# Stepwise mutation of a minibinder against a Lactobacillaceae glycosyltransferase

The target was a glycosyltransferase from Lactobacillaceae.

Target sequence: MTIKSGTISSLTNHVIIMVSRIDIQQKGLDLLVKIAANIPDDWEIRLAGSGPDENKLRNLISQMNVNNKLKLTGSLTDEQLAIHYQTSSIFMMTSRWEGLPLVIGEAMSFGLPVISMNNTGAQEFLNGGEFGILTQDHRVHDLNIKLDTLMYSPSIRDYWANQALQRSHDFSLSDVTNQWQRLFKELSL

Starting binder sequence: SNEEKFEEVKDLLRELKAKGLNDEALMRKAIKGLKPLADTGDPKYIRYYEQVAFLFRIWYALVKNQ

The predicted pose of the binder on its target:
Amino acid sequence: MTIKSGTISSLTNHVIIMVSRIDIQQKGLDLLVKIAANIPDDWEIRLAGSGPDENKLRNLISQMNVNNKLKLTGSLTDEQLAIHYQTSSIFMMTSRWEGLPLVIGEAMSFGLPVISMNNTGAQEFLNGGEFGILTQDHRVHDLNIKLDTLMYSPSIRDYWANQALQRSHDFSLSDVTNQWQRLFKELSL
Amino acid sequence: SNEEKFEEVKDLLRELKAKGLNDEALMRKAIKGLKPLADTGDPKYIRYYEQVAFLFRIWYALVKNQ
């Protein structure tokens, strides 16, 4: 995953972003549609990506009447993706399971607060909730409650943005290399 | 003991590095060596194993597949 790290977000736009392949089951996009129905009218969710379930997802958005709250951008170039991160205030992930969700690390490098359904990949990136908000289960209600704290409180967004930015340094190639080299030194190698 | 086994893992990695194995090969050997230690349930080695395995997956994705 190669993306230009640019200017961090100001956290002022009322935009929640996701970046994922459009795979409804794995990425929990059915849950996303339900979450979108419950956000305030002055907020929107933008989902960047494409995938096999795109038409099915568009139908679900229409059936749930959330076209004004959940926008599909399609696939973005690296530069467009940087702007996508920079112009948002909250990164969200609704995935039921993830192997290696590098998009969390990307969002963190732009200083975005991260909120996620509780799956193994998110647990690893957020270190059990130290660096971002994890739900206790995969229920829409739990995520909506926690998402409200981010949407309605700029100071809570600032706190979690600082946690995310701290964590982002653990995922750059240079930081991964440095951590590995430190481990080798601890092993007297 | 777990501590003795950990020293054996470190000795092996030291030897392999001296023989010129690259960082990828050394990371893979470290993971393989730490897995049995973590499987004993000792929290120290569970944490070591999880950190190394996570770092390797990120490194691999950034270098090999991304």
């Amino acid at each position: 995953m190669t993306i230009k790290s640019g200017t961090i977000s100001s956290l002022t736009n009322h935009v929640i972003i996701m970046v994922s392949r459009i795979d409804i089951q794995q990425k929990g996009l059915d849950l996303l549609v339900k979450i979108a129905a419950n956000i305030p009218d002055d907020w929107e969710i933008r989902l960047a990506g494409s995938g096999p379930d795109e038409n099915k997802l568009r139908n679900l958005i229409s059936q749930m009447n959330v076209n004004n709250k959940l926008k599909l951008t399609g696939s973005l170039t690296d530069e467009q993706l940087a702007i996508h991160y920079q112009t948002s205030s909250i990164f969200m992930m609704t995935s039921r399971w993830e192997g290696l969700p590098l998009v969390i690390g990307e969002a963190m490098s732009f200083g975005l607060p991260v909120i996620s359904m509780n799956n193994t990949g998110a647990q690893e990136f957020l270190n059990g909730g130290e660096f971002g908000i994890l739900t206790q289960d995969h229920r829409v209600h739990d995520l909506n409650i926690k998402l409200d704290t981010l949407m309605y409180s700029p100071s809570i967004r600032d706190y979690w943005a600082n946690q995310a930015l701290q964590r982002s340094h653990d995922f750059s190639l240079s930081d991964v290399t440095n951590q590995w080299q430190r481990l080798f030194k601890e092993l007297s190698l | 003991s777990n501590e003795e086994k950990f020293e054996e893992v470190k000795d092996l990695l030291r030897e392999l590095k001296a023989k010129g194995l690259n960082d990828e090969a050394l990371m893979r050997k470290a993971i393989k060596g730490l897995k049995p230690l973590a499987d004993t349930g000792d929290p120290k080695y569970i944490r070591y194993y999880e950190q190394v395995a996570f770092l390797f997956r990120i490194w691999y994705a950034l270098v090999k597949n991304q």

All structures and effects described here were computed, and none was confirmed by experiment.

## Step 1: R14L

The modeled complex suggested that R14L left binding about the same as in the parent sequence, the best design so far. In the binder's first helix, Arg14 had hydrogen-bonded to the backbone of target Leu187 and Ser188, whereas Leu14 only grazed target Leu189. The binder shifted, bringing its Leu13 and Leu16 against target Trp180, which may have offset the lost bonds. The mutation was not kept.

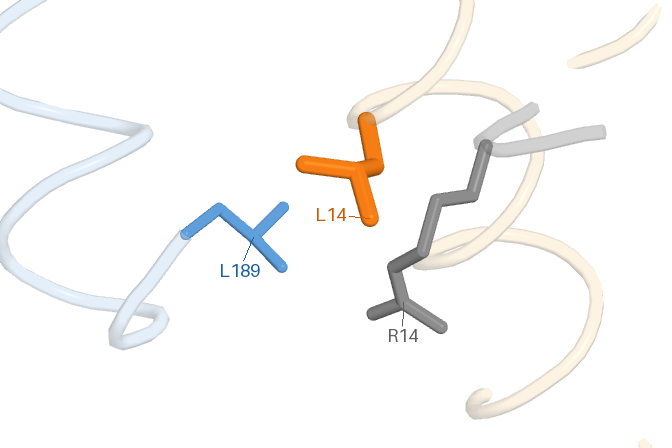
R14L near target Leu189, with the old binder laid onto the new pose (old side chain gray, new one orange, target residues blue). In every panel, a dashed line is a polar contact in that particular model; the description keeps to bonds found in a majority of the models.

## Step 2: L55Q

The L55Q variant was predicted to bind worse than the parent sequence and was dropped. Leu55, in the binder's third helix, had rested against target Gln179. The glutamine variant could not be placed reliably, so a need for a nonpolar side chain here remained an inference.

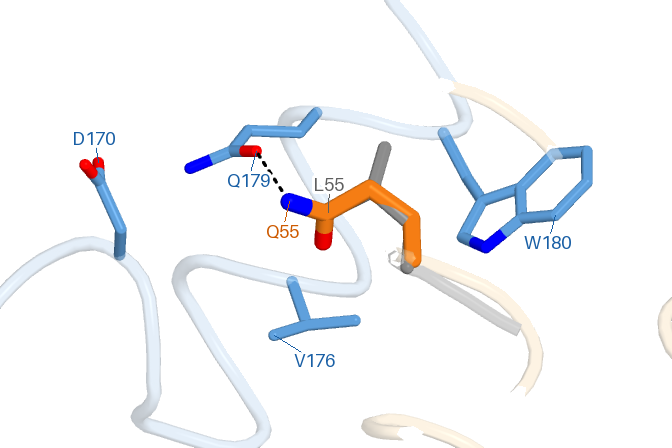
L55Q with target Asp170, Val176, Gln179 and Trp180.

## Step 3: F54N

The binder carrying F54N roughly matched the parent sequence in predicted binding. Phe54, in its third helix, had lain against target Glu124, Phe125 and Phe171, while the smaller, polar asparagine only brushed target Leu100 and Glu124. New contacts elsewhere, including a hydrogen bond from binder Asp23 to target Trp180, may have compensated. Phe54 was retained.

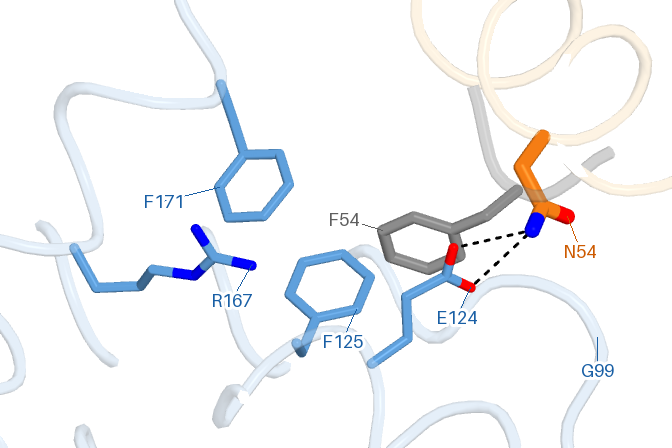
F54N with target Gly99, Glu124, Phe125, Arg167 and Phe171.

## Step 4: K17L

On this prediction, K17L made binding little different from that of the parent sequence. Both side chains reached from the first helix to target Phe184, suggesting that lysine's hydrocarbon stem already supplied what leucine offered. Binder Leu16 and Leu21 gained contact with target Trp180, while binder Arg14 lost its hydrogen bond to target Ser188. Lys17 stayed.

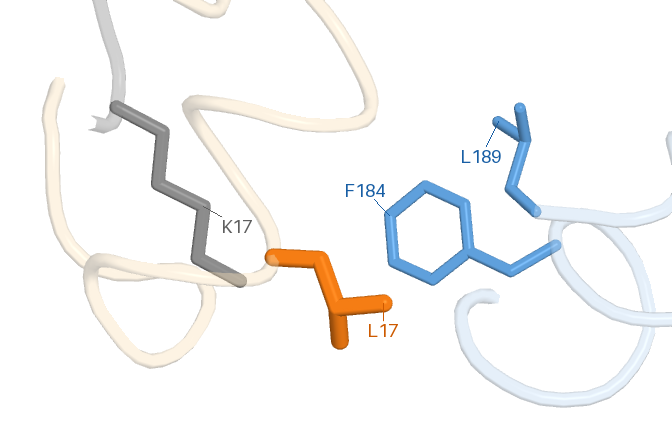
K17L with target Phe184 and Leu189, the old binder superimposed on the new pose.

## Step 5: M27F and I58L

Together, M27F and I58L rendered the modeled binder about as sticky as the parent sequence. In the second helix, Phe27 met target Trp180 as methionine had, although binder Val52 lost contact with that ring. In the third helix, Leu58 kept isoleucine's contact with target Val176 but exchanged target Leu100 and Phe125 for Phe171. The pair was not adopted.

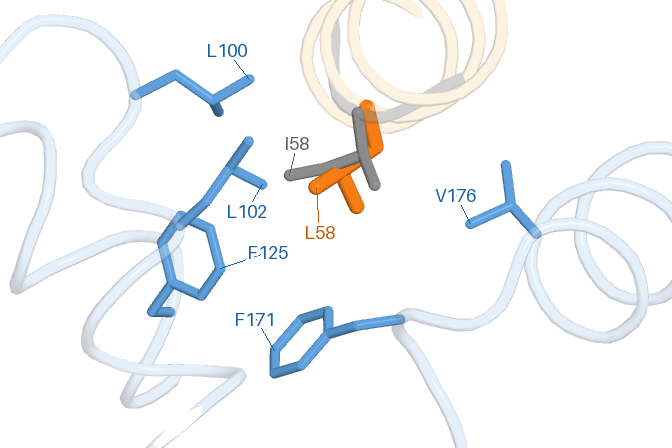
I58L with target Leu100, Leu102, Phe125, Phe171 and Val176.

## Step 6: G33A and I58Q

The combination of G33A and I58Q was computed to be about neutral for binding. Position 33, in the binder's second helix, had no consistent target contact before or after. Polar Gln58 still touched target Val176 but lost target Leu100 and Phe125. The binder moved and made possibly compensating contacts, including its Leu21 with target Thr177. The parent sequence stood.

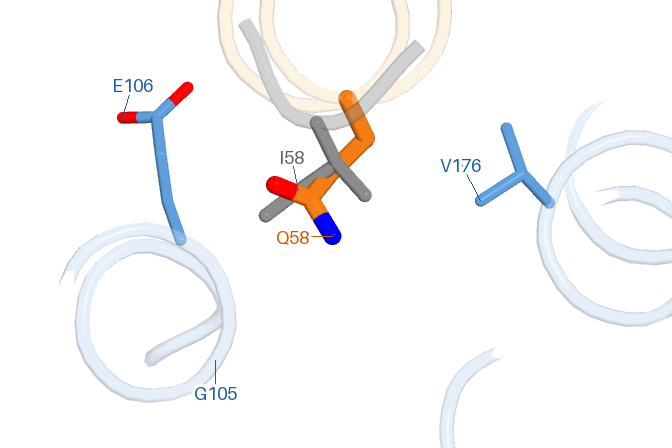
I58Q with target Gly105, Glu106 and Val176, the old binder superimposed on the new pose.

## Step 7: I58L

The modeled complex suggested that I58L alone tightened binding greatly, and this variant became the parent sequence. The side chain again traded target Leu100 and Phe125 for Phe171 while keeping Val176. Binder Asp23 gained a hydrogen bond to target Trp180, binder Leu26 met the same ring, and binder Tyr48 reached target Leu187.

Leucine branches farther from the backbone than isoleucine and favors helices more, so it may have fitted this hydrophobic patch better. Comparison with step 5 implied that M27F had cancelled the benefit.

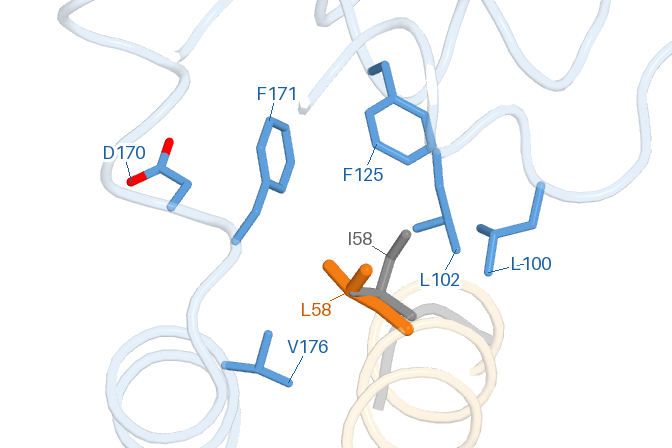
I58L with target Leu100, Leu102, Phe125, Asp170, Phe171 and Val176.

## Step 8: Q51F

Against the new parent sequence, predicted binding of the Q51F variant was judged worse. Both glutamine and phenylalanine touched target Leu183 from the third helix, so the ring found no additional partner. Its bulk may have caused the accompanying shift, in which binder Asp23 lost its hydrogen bond to target Trp180. Gln51 was retained.

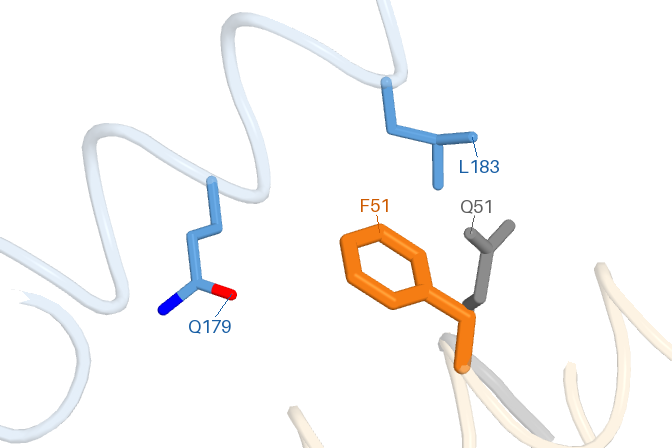
Q51F with target Gln179 and Leu183.

## Step 9: Q51F and R57K

The binder carrying Q51F and R57K fell far below the parent sequence in predicted binding and was discarded. In a shifted pose, Phe51 lay against target Gln179 and Leu183. Arg57, also in the binder's third helix, had formed a salt bridge with target Glu124, but the shorter lysine made no lasting contact. Losing that charge pair plausibly explained the larger drop than with Q51F alone.

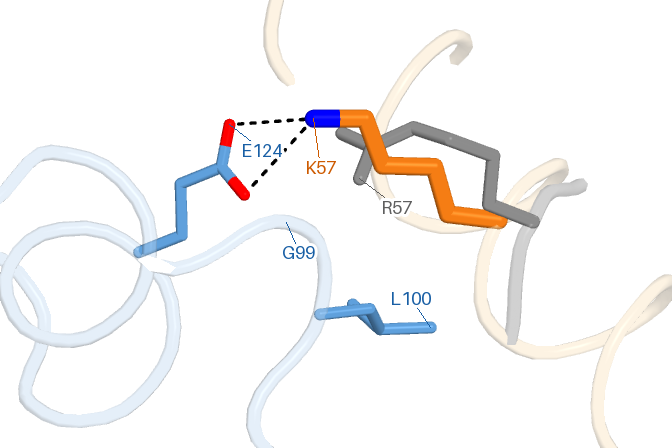
R57K with target Gly99, Leu100 and Glu124.

## Step 10: L62A

On this prediction, L62A made binding weaker than that of the parent sequence. Near the end of the third helix, Leu62 had spanned target Leu173 and Val176, whereas alanine reached only Leu173, and the pose changed. A methyl group was probably too small to cover this nonpolar surface. Leu62 stayed.

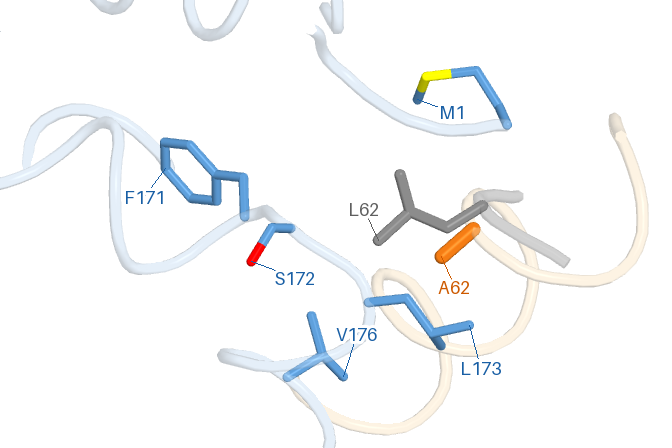
L62A with target Met1, Phe171, Ser172, Leu173 and Val176.

## Step 11: M27Q

M27Q rendered the modeled binder stickier and joined I58L in the parent sequence. Like methionine, Gln27 leaned on target Trp180, so its own contact did not explain the gain. Binder Leu13 and Leu16 settled onto that tryptophan, and binder Lys10 moved from target Leu187 to Leu189. Fuller burial of the ring may have helped, although similar contacts had appeared in step 1 without a net benefit.

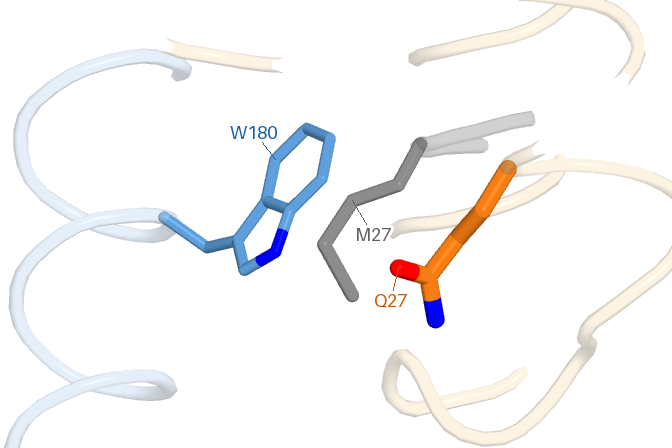
M27Q with target Trp180.

## Step 12: K10Y

K10Y was a predicted loss for binding relative to the updated parent sequence and was rejected. In the first helix, Tyr10 kept lysine's contact with target Leu189 and added both packing and a backbone hydrogen bond with target Leu187. However, binder Gln27 left target Trp180, and binder Tyr48 lost its hydrogen bond to target Glu186. These losses may have outweighed the local gains.

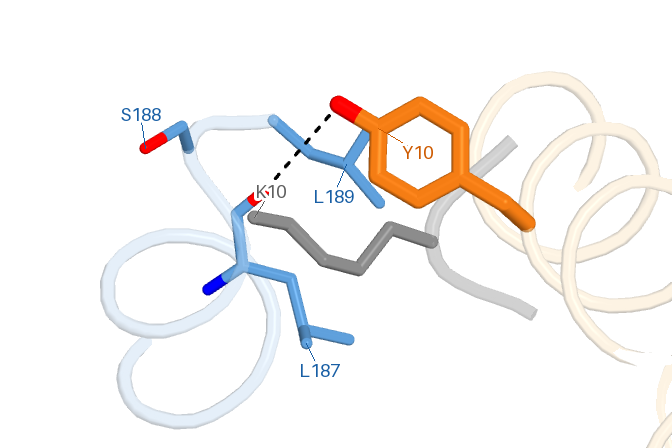
K10Y with target Leu187, Ser188 and Leu189.

## Step 13: L58F

The modeled complex suggested that L58F loosened binding greatly versus the parent sequence. Leu58 had sat among target Leu100, Phe171 and Val176; phenylalanine kept only Val176 and reached target Leu102 and Gly105 instead. One helical turn away, binder Phe54 lost target Leu100, Glu124 and Phe125, suggesting that the larger ring disrupted neighboring packing. Leu58 was retained.

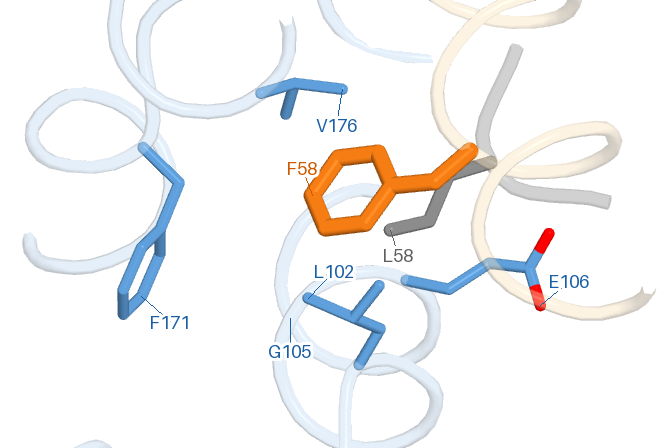
L58F with target Leu102, Gly105, Glu106, Phe171 and Val176, the old binder superimposed on the new pose.

## Step 14: L13I

The L13I variant was predicted to bind far worse than the parent sequence and was dropped. This first-helix side chain kept target Leu189 but switched from target Trp180 to Phe184, and binder Gln27 also lost the tryptophan. Isoleucine's branch next to the backbone may have prevented it from covering Trp180 as leucine had.

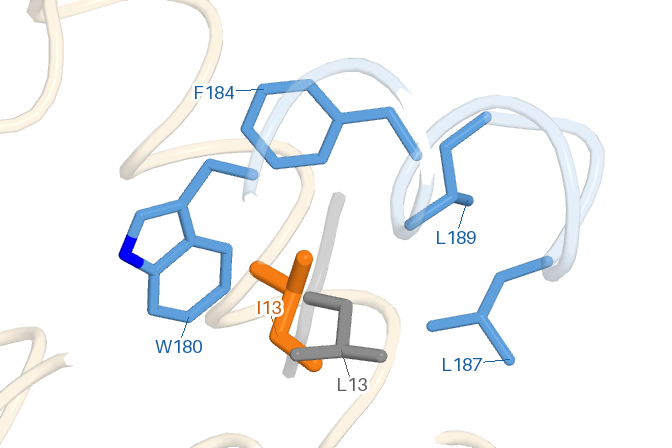
L13I with target Trp180, Phe184, Leu187 and Leu189.

## Step 15: A53V and R57K

The binder carrying A53V and R57K outperformed the parent sequence in predicted binding and replaced it. Neither alanine nor valine at third-helix position 53 touched the target consistently. Unlike in step 9, Lys57 preserved the salt bridge to target Glu124, and it lay against both that residue and target Leu100. Lysine's effect thus seemed to depend on its surroundings. Neither mutation was tested alone, so neither could be credited separately.

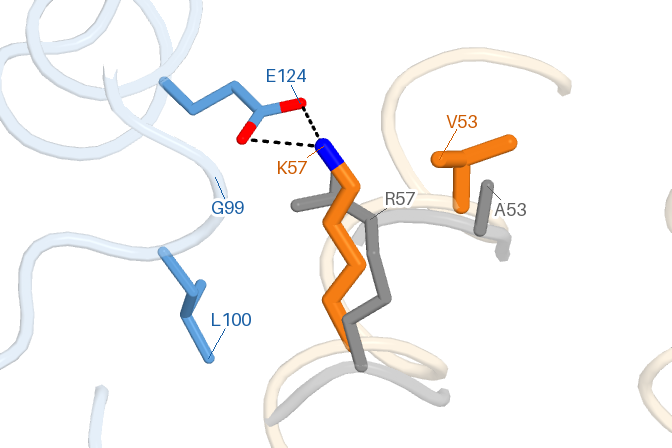
R57K and A53V with target Gly99, Leu100 and Glu124.

## Step 16: L55Y

On this prediction, L55Y made binding much weaker than that of the parent sequence, and it was not kept. Leu55 had nestled against target Val176, Gln179 and Trp180, and tyrosine lost Val176. Taken with L55Q, this suggested a site suited to a medium-sized aliphatic side chain rather than a polar or large aromatic one.

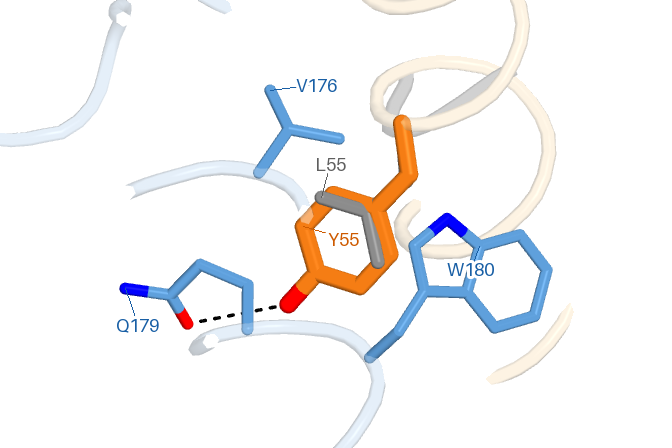
L55Y with target Val176, Gln179 and Trp180.

## The design with M27Q, A53V, R57K and I58L

The best design came from step 15. It was predicted to bind far better than the starting binder, and its interface was modeled with confidence.

Final binder sequence: SNEEKFEEVKDLLRELKAKGLNDEALQRKAIKGLKPLADTGDPKYIRYYEQVVFLFKLWYALVKNQ

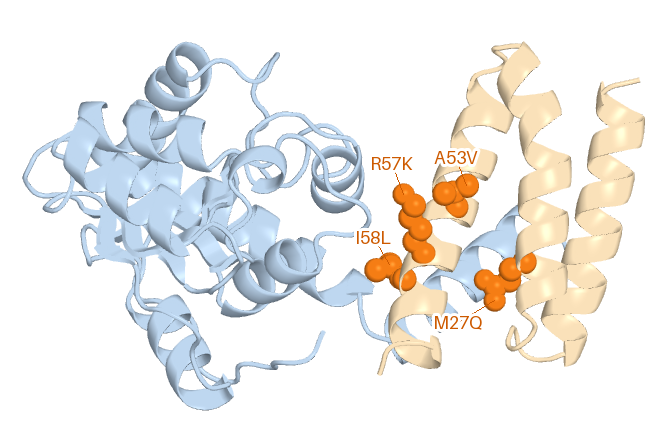
The final complex, with the target pale blue, the binder pale orange and the side chains changed by M27Q, A53V, R57K and I58L as orange spheres.

## What the predictions favored

The predictions favored closely fitted leucines over the target's hydrophobic surface. Binder Leu58 covered target Leu100, Phe171 and Val176, binder Leu55 covered target Val176, Gln179 and Trp180, and binder Leu62 covered target Leu173. Binder Leu13, Leu16, Leu21 and Val52 also gathered around target Trp180. Binder Phe54 lay against target Phe125 and Phe171, although asparagine was tolerated there in the starting design.

Around this core, the favored design matched target acids with a cation at binder position 57 for Glu124, and with binder Arg47 and Tyr48 for Glu186. Binder Lys10 and Lys17 met the target's terminal Leu189, and glutamine was preferred at binder position 27.

The predictions argued against aromatic replacements at binder positions 10, 51, 55 and 58, and probably 27. They also disfavored glutamine at 55, alanine at 62 and isoleucine at 13 or 58. Side-chain shape appeared to matter more than added bulk or hydrophobicity.